The binder, an antibody Fv, covers a mostly helical surface of the anaerobic benzoate catabolism transcriptional regulator, where tyrosines and aliphatic side chains lie among charged residues and neighbouring loops.

Target sequence: MLNNKYRQIGAKIKYYRQLKDIDQTKLANMVGISPQYLSKIECGKQMPSIQVLLLIAEKLSIDAAYLISDRNV

Starting design: VH: QVQLVQSGAEVKKPGASVKVSCKASGYTFTDSPIHWVRQAPGQGLEWMGTIIMIIDEINYAQKFQGRVSMTRDTSTSTVYMELSSLRYEDTAVYYCARQPFRPRRGRLRPTRPILDYWGQGTLVTVSS VL: QSVLTQPASVSGSPGQSITISCTGTSSDVEYFDYVSWYQQHPGKAPKLMIYEVSKRASGVSSRFSGSKSGNTASLTISGLQAEDEADYYCFSDVRLTSYVFGGGTKLTVL

Predicted starting complex, target first:
């Protein structure tokens, strides 16, 4: 349920971060969070706060709704 | 050797649907997104959408949203593009094309959009 | 509405150099760091020539080169040959999730 959704969000964050050729440490610094926290978010082991999700989307230049939406529906 | 082999030409009537297949070989199928691109006679290339298997995501071009559906069958390394409510202007050659993962710092990683291998194209003709 | 603008046609004589431009609007394509170029002969699938602005694809002649300045990417073909006569397309992402081709340029070798 929510855990599956956050694994999907984490996978999307990782994919688009890698498309921009940005290391985890660099994105974490740009967002103002620890690299360990970002790593857990990307692996789906921890839920991002709404504020952190919005900051990640801003730094990746992606609409935040895109990270949380189900594009297969 | 990377290869994308598409299904054969089709003739359809207006209002029908068409489903084009693209079978991939020579690489790890789920790593690389597949793009669908069409070309009407005498016209340029038009991006239709991308299926990103590794994150189970599909990005459709706005123009085709609601008429296009992209699916995959991992067991046969095949992607499909289905276009519904066909019109005469949908007559085109439809291509699949691969966006590769490339080595970066010793690991394969997704790349910004490069379409390095293309299928042979599938002509879809919409006529009465 | 993302648009990449290319000239409809360019021409040159054998041995000359020609340049094909690809211009994006500031709202559509920022920085132009990941433009790729495709060659298409009649009846054939497109072939990747240049990626990431200036990198040649495997097996592509060094006569093909790419560059950018601001919102304009350029494909340059030196030592023009008859087989270079084809259509050429630029391609770019739009904010990582959408993609756009240029309108295409027909290169004629006189």
């Amino acid at each position: 349920m929510l855990n599956n959704k956050y694994r999907q969000i984490g996978a999307k964050i990782k994919y688009y971060r890698q498309l921009k050729d940005i290391d985890q440490t660099k994105l974490a610094n740009m967002v103002g969070i620890s690299p360990q926290y970002l790593s857990k978010i990307e692996c789906g082991k921890q839920m991002p706060s709404i504020q952190v999700l919005l900051l990640i989307a801003e730094k990746l230049s992606i609409d935040a709704a895109y990270l949380i939406s189900d594009r297969n529906v | 050797q990377v290869q994308l082999v598409q299904s054969g030409a089709e003739v359809k009537k207006p209002g029908a649907s068409v489903k084009v297949s693209c079978k991939a070989s020579g690489y790890t199928f789920t790593d690389s997104p597949i793009h669908w691109v069409r070309q009407a006679p005498g016209q340029g290339l038009e991006w239709m959408g991308t299926i990103i298997m590794i994150i189970d995501e599909i990005n459709y071009a706005q123009k085709f949203q609601g008429r296009v559906s992209m699916t995959r069958d991992t067991s046969t390394s095949t992607v499909y593009m289905e276009l519904s409510s066909l019109r005469y202007e949908d007559t085109a050659v439809y291509y699949c094309a691969r966006q590769p993962f490339r080595p970066r710092r010793g690991r394969l990683r997704p790349t910004r959009p490069i379409l390095d291998y293309w299928g042979q194209g599938t002509l879809v003709t919409v006529s009465s | 509405q993302s648009v990449l603008t290319q000239p409809a046609s360019v021409s040159g004589s054998p041995g000359q150099s020609i340049t094909i431009s690809c211009t994006g609007t500031s709202s559509d394509v920022e920085y132009f760091d990941y433009v790729s170029w495709y060659q298409q002969h009649p009846g054939k699938a497109p072939k990747l020539m240049i990626y990431e602005v200036s990198k040649r694809a495997s097996g592509v002649s060094s006569r093909f080169s790419g560059s950018k300045s601001g919102n304009t990417a350029s494909l340059t073909i030196s030592g023009l040959q008859a087989e270079d006569e084809a259509d050429y397309y630029c391609f770019s992402d739009v904010r990582l999730t959408s993609y756009v081709f240029g309108g295409g340029t027909k290169l004629t070798v006189l």

H: and L: mark the binder's heavy and light chains, each numbered sequentially, and residues without a prefix belong to the target. All structures and outcomes here are computer predictions of binding, not measurements. Each mutant is compared with the parent sequence, the best design up to that point.

## Mutant 1

Q: What do two tyrosines do, H:N59Y in CDR-H2 and H:R112Y in CDR-H3?

A: Predicted affinity falls sharply. Position H:59 trades its hydrogen bond to Y66 for one to Y16, and H:Y112 only grazes L19, which the arginine lay against. H:Q99 gains a hydrogen bond to Y15, but H:E57 loses its bond to Y16 and L:L96 leaves I62. The rings may be unsettling their neighbours.

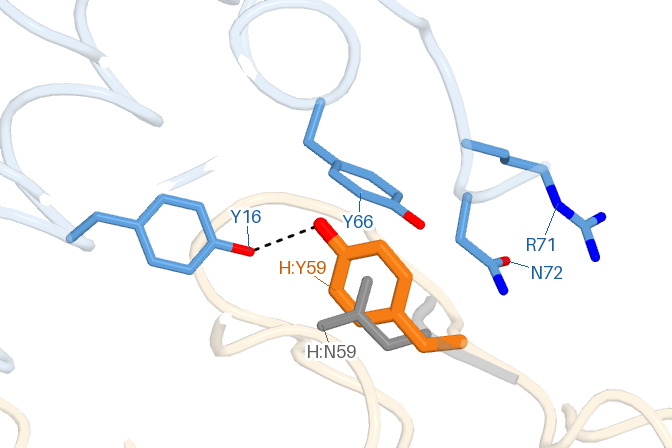
H:N59Y near Y16, Y66, R71 and N72, with the old side chain gray, the new one orange and target residues blue. The close-ups each come from a single predicted structure, whose polar contacts are dashed; the discussion ignores those that don't recur across predictions.

## Mutant 2

Q: How does the binder respond to H:I58Y with H:P110M?

A: The modelled interaction gets much weaker. Position H:58 stays marginal, while methionine keeps the proline's contacts with Y15 and L19 but misses Q18. Despite a new salt bridge from L:E30 to K20, H:R105 loses its bridge to D21 and H:E57 its bond to Y16. Proline's rigidity may help hold CDR-H3 in place.

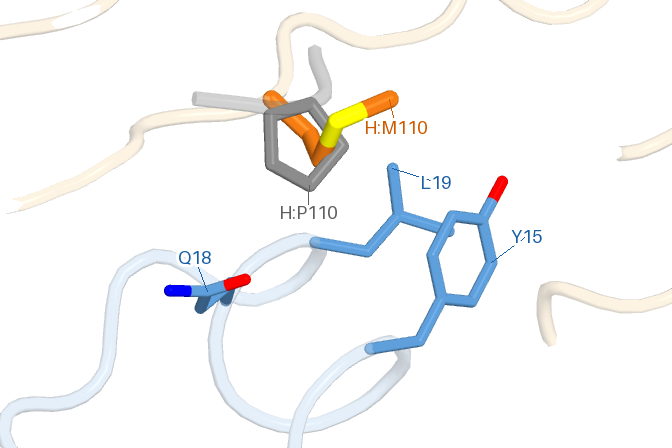
H:P110M beside Y15, Q18 and L19.

## Mutant 3

Q: What comes of the conservative pair H:D56N and H:R104K?

A: They are predicted to be harmless. Asparagine settles closer to N72, while lysine gives up the arginine's salt bridge and close contact with D21. That bridge seems dispensable here, unless the gain at N72 offsets it.

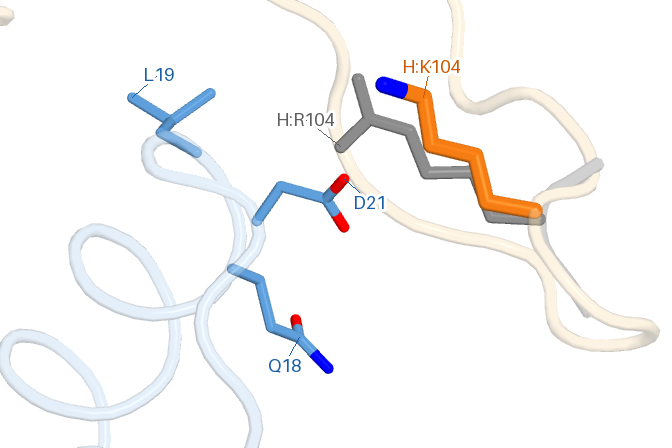
H:R104K near Q18, L19 and D21.

## Mutant 4

Q: Suppose two CDR-H3 arginines change, through H:R105W and H:R109K?

A: This is expected to hurt. Tryptophan finds no lasting contact where arginine bridged to D21 and D23. H:K109 forms its own bridge to D21 and escapes the like charge of R17, but leaves Q18. Either replacement could carry the cost.

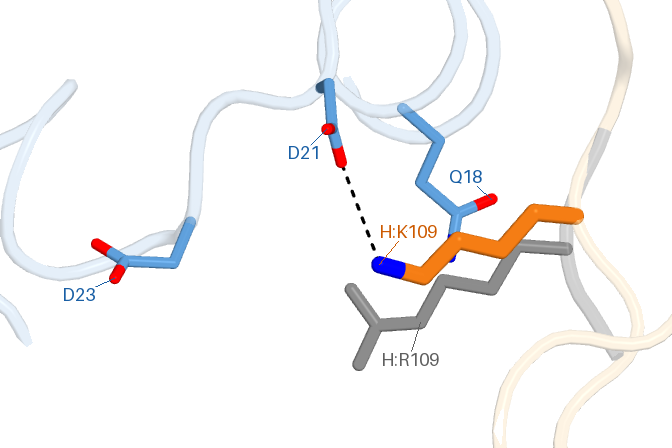
H:R109K with Q18, D21 and D23.

## Mutant 5

Q: What about H:I55V, together with L:T97I in CDR-L3?

A: Predicted affinity holds steady. Valine covers A11, K12 and Y15 as isoleucine did, and L:I97 adds I62 to the threonine's contacts with Y16 and Y66. Both sites appear to accept compact, branched side chains. The starting design remains the parent.

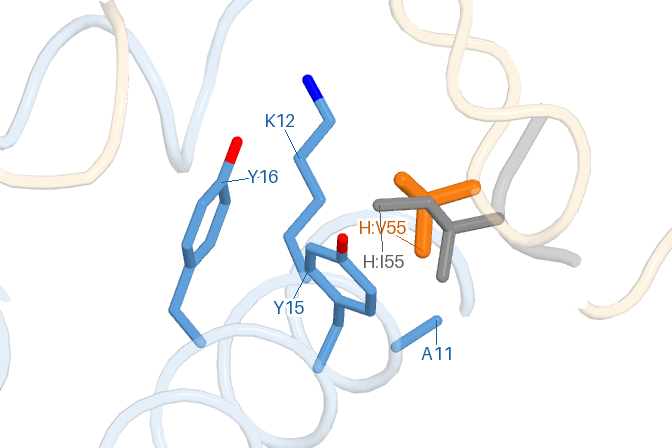
H:I55V against A11, K12, Y15 and Y16.

## Mutant 6

Q: Where do H:I52D and H:N59M take CDR-H2?

A: The pair is predicted to be very harmful, and the model no longer places the binder reliably. New contacts therefore cannot be read. Plausibly, a carboxylate is unwelcome where isoleucine rested on Y15, and methionine cannot reproduce the asparagine's hydrogen bond to Y66.

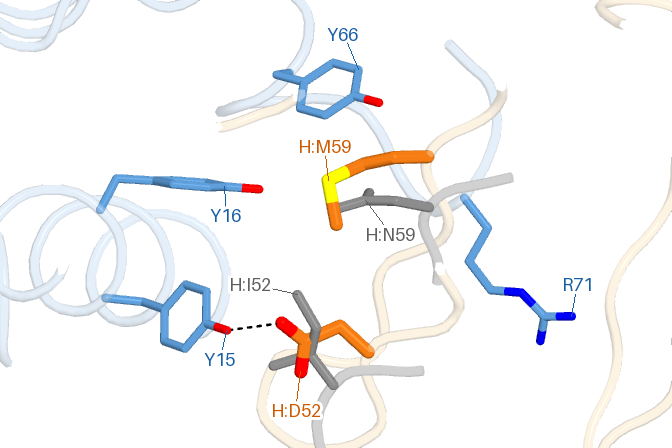
H:N59M and H:I52D near Y15, Y16, Y66 and R71.

## Mutant 7

Q: What happens when the neighbouring replacements H:E57Q and H:I58V come together?

A: The modelled interaction gets stronger, and this mutant becomes the parent sequence. Glutamine keeps the hydrogen bond to Y16 but gives up the glutamate's salt bridge to K12 and its contacts with Y66 and R71. H:V58 forms a backbone-to-backbone hydrogen bond with R71, which isoleucine only brushed. The gain may come from CDR-H2 seating better against the target's tail.

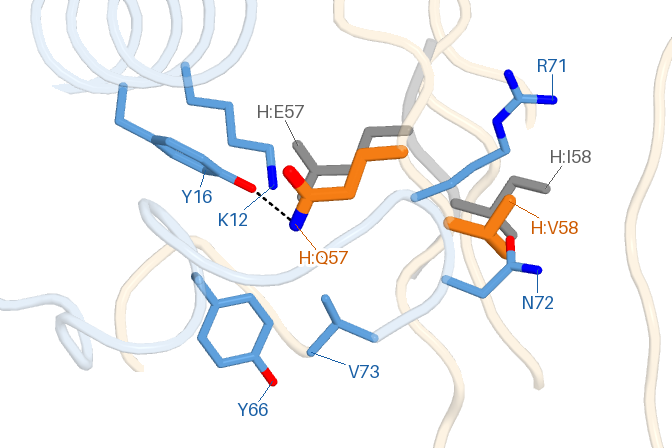
H:E57Q and H:I58V among K12, Y16, Y66, R71, N72 and V73.

## Mutant 8

Q: How do the aromatic replacements H:R109Y and H:P110H fare?

A: Predicted affinity falls. Tyrosine loses Q18, and histidine moves to D21, abandoning the proline's patch on Y15, Q18 and L19. H:F101 takes over that patch, while H:R104 loses its salt bridge. The loop appears to rearrange into a poorer fit.

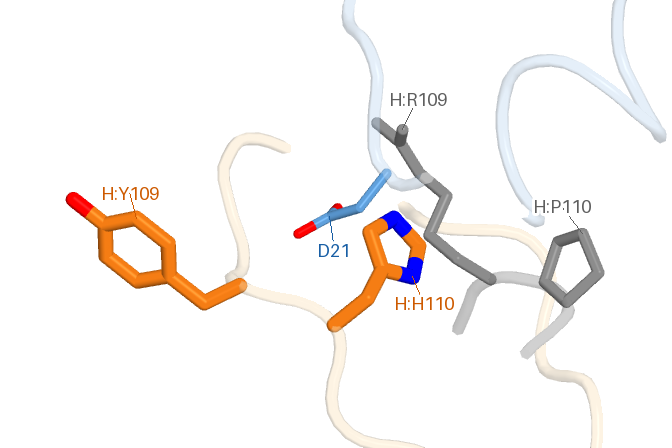
H:P110H and H:R109Y near D21, with the old binder overlaid on the new pose.

## Mutant 9

Q: What follows from enlarging one side chain with H:D56W and shortening the next with H:Q57N?

A: Together they are expected to hurt. Tryptophan lies against Q8, whereas aspartate lay against R71. Asparagine preserves the hydrogen bond to Y16, so the lost R71 contact is a plausible cause, though it is not isolated.

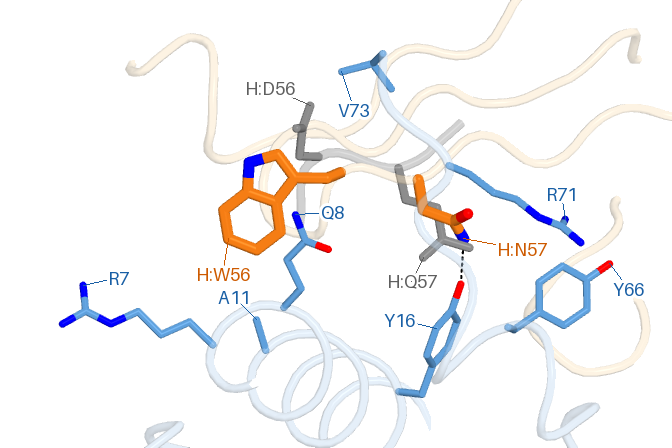
H:Q57N and H:D56W with R7, Q8, A11, Y16, Y66, R71 and V73.

## Mutant 10

Q: What is the effect of H:Q99Y and H:R104T in CDR-H3?

A: The modelled interaction gets weaker. Tyrosine rests on L19, which glutamine hardly reached, but threonine loses D21. H:R105 also loses its bridge to D21, although H:R109 gains one and H:N59 bonds to Y16. Since mutant 3 tolerated losing the H:R104 bridge, bulk at H:99 or the wider rearrangement may matter more.

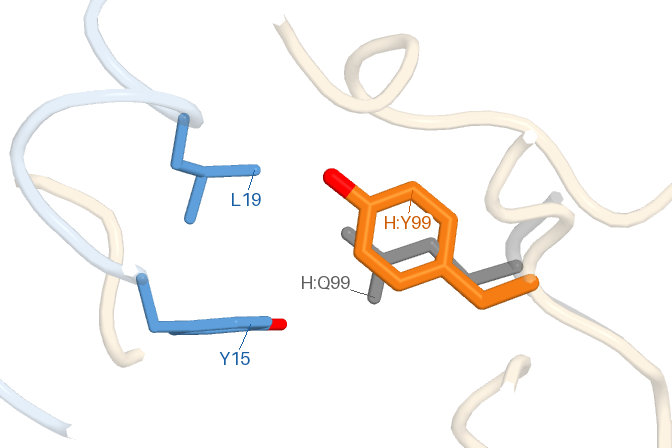
H:Q99Y beside Y15 and L19.

## Mutant 11

Q: What do the hydrophobic replacements H:I55M and H:R112V bring?

A: They are predicted to be harmful. Methionine keeps A11, K12, Y15 and Y16, but valine scarcely reaches L19. H:Q57 switches from Y16 to R71, H:N59 bonds to Y66, and H:R109 leaves Q18. As with tyrosine earlier, replacing H:R112 loosens the contact with L19, which the arginine's long aliphatic stem may suit.

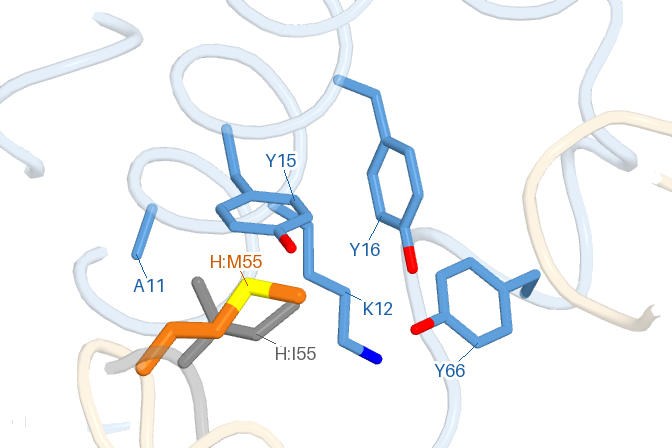
H:I55M against A11, K12, Y15, Y16 and Y66.

## Mutant 12

Q: What if H:V58I restores the original isoleucine, alongside L:R95K?

A: Predicted affinity is essentially unchanged, and the parent stays. Isoleucine keeps the backbone bond to R71 and also rests against it, while lysine, like arginine, only skims S61 and I62. Elsewhere, H:R105 bonds to the D21 backbone and H:R72 nears the like-charged R71. The R71 backbone bond thus does not require valine, hinting that H:E57Q mattered more in mutant 7.

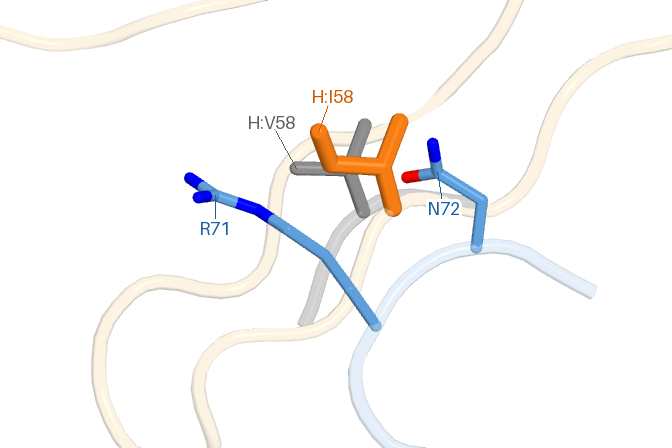
H:V58I next to R71 and N72.

## Mutant 13

Q: And if L:R95K is paired with L:L96H?

A: Predicted affinity drops. Lysine remains peripheral, but histidine rests on S61, losing the leucine's contacts with Y16, K20 and I62. Because L:R95K was tolerated in mutant 12, the likelier cause is a polar ring in a hydrophobic niche.

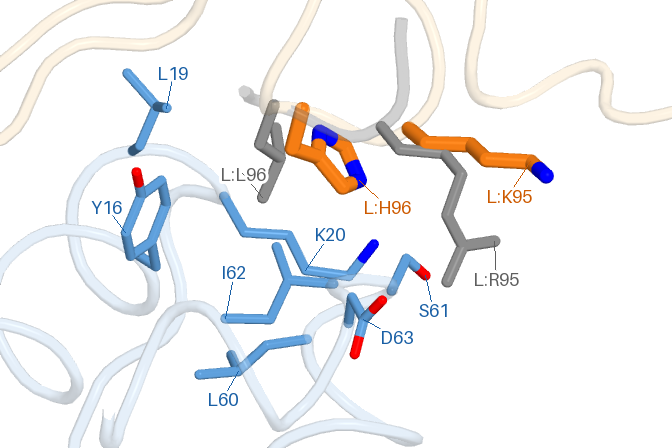
L:L96H and L:R95K with Y16, L19, K20, L60, S61, I62 and D63.

## Mutant 14

Q: How do two shorter side chains, H:R109N and L:L96V, perform?

A: The modelled interaction weakens. Asparagine keeps Q18 and removes the like charge near R17, and H:N59 gains a bond to Y16. Valine touches L19 and K20 but loses Y16 and I62, suggesting that leucine's extra reach is useful.

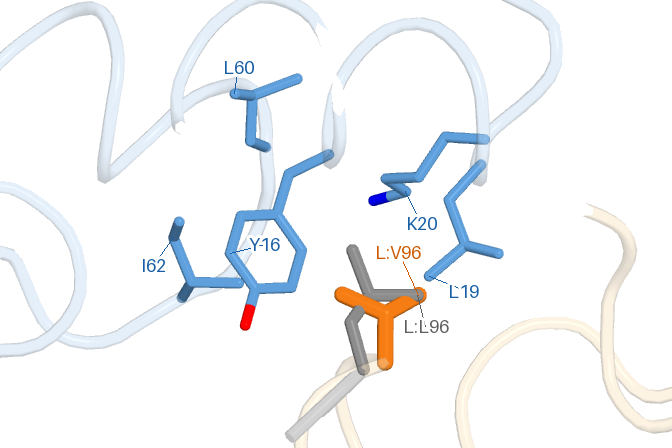
L:L96V among Y16, L19, K20, L60 and I62.

## Mutant 15

Q: What results from H:Q99N and H:P113A, toward the two ends of CDR-H3?

A: The pair is predicted to be helpful and is carried forward as the parent sequence. Asparagine only brushes Y15, where glutamine brushed Y15 and L19, and neither proline nor alanine holds a contact at H:113. The contacts do not explain the gain; a change in loop shape is one possibility.

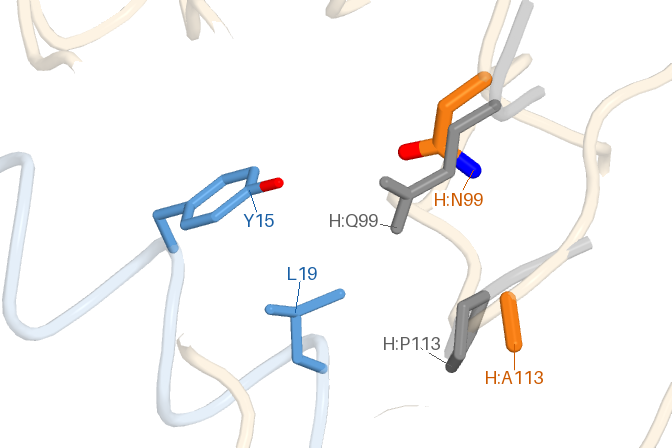
H:Q99N and H:P113A near Y15 and L19.

## Mutant 16

Q: What happens when H:I52W and H:I55F put aromatic rings beside Y15?

A: Predicted affinity falls steeply. Both rings touch Y15, and phenylalanine keeps A11 and K12, but it loses Y16, as does the H:Q57 hydrogen bond. The added bulk probably keeps CDR-H2 from sitting snugly on the helix.

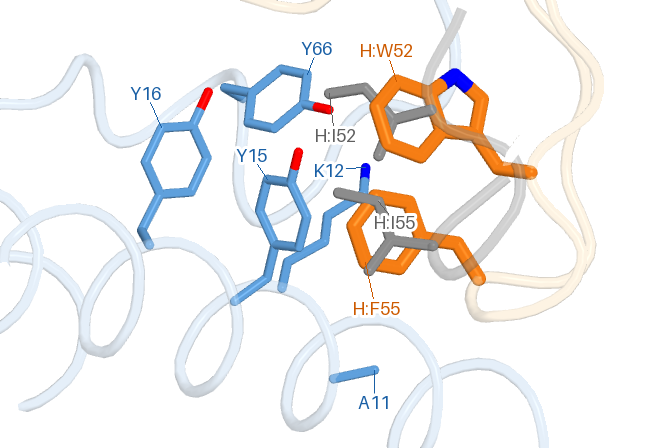
H:I55F and H:I52W with A11, K12, Y15, Y16 and Y66.

## Mutant 17

Q: How does CDR-H3 take H:R102K and H:R105G?

A: They are predicted to be harmless, and the parent is kept. Position H:102 has no lasting contact either way, while glycine removes a salt bridge to D21. That bridge appears optional, so the loss in mutant 4 more likely reflects tryptophan's bulk or the replacement of H:R109.

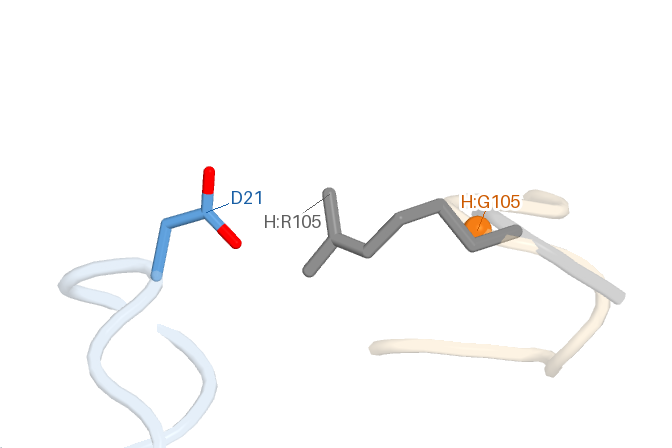
H:R105G near D21.

## What the target wants

The best design overall is mutant 15, carrying H:E57Q, H:I58V, H:Q99N and H:P113A. Its modelled interaction is far stronger than that of the starting design, and its interface is predicted with confidence.

Final design: VH: QVQLVQSGAEVKKPGASVKVSCKASGYTFTDSPIHWVRQAPGQGLEWMGTIIMIIDQVNYAQKFQGRVSMTRDTSTSTVYMELSSLRYEDTAVYYCARNPFRPRRGRLRPTRAILDYWGQGTLVTVSS VL: QSVLTQPASVSGSPGQSITISCTGTSSDVEYFDYVSWYQQHPGKAPKLMIYEVSKRASGVSSRFSGSKSGNTASLTISGLQAEDEADYYCFSDVRLTSYVFGGGTKLTVL

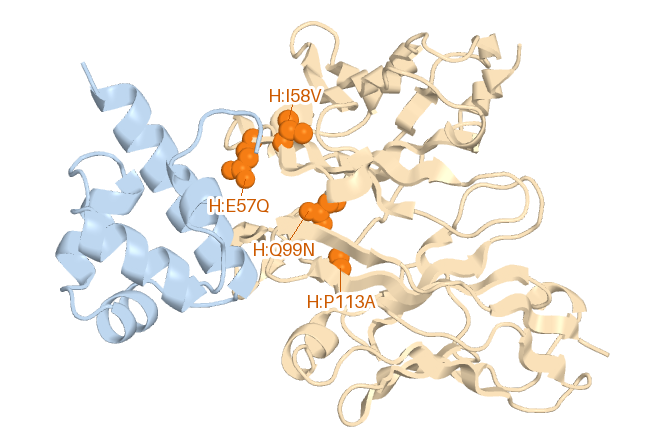
The whole final complex, with the target pale blue, the binder pale orange and side chains that differ from the start as orange spheres.

The predictions favor compact hydrophobic side chains on the helix bearing Y15 and Y16: isoleucine at H:52 and H:54, isoleucine or valine at H:55, proline at H:110, and leucine at L:96, reaching across to I62. Threonine or isoleucine suits L:97, against Y16 and Y66.

Along the polar edge, they favor glutamine at H:57, which hydrogen-bonds to K12 and Y16 in the final model, and asparagine at H:59 against Y66. Valine or isoleucine at H:58 allows backbone pairing with the target's tail at R71. In CDR-H3, they favor H:N99 with H:A113, and keeping H:R109 on Q18 and H:R112 on L19. Either salt bridge to D21, from H:R104 or H:R105, appears individually expendable.

Because replacements came in pairs, single-position preferences remain inferences. The predictions argue against charge at H:52, against shortening L:96, and most consistently against added aromatic bulk: every mutant that introduces an aromatic ring has lower predicted affinity than its parent.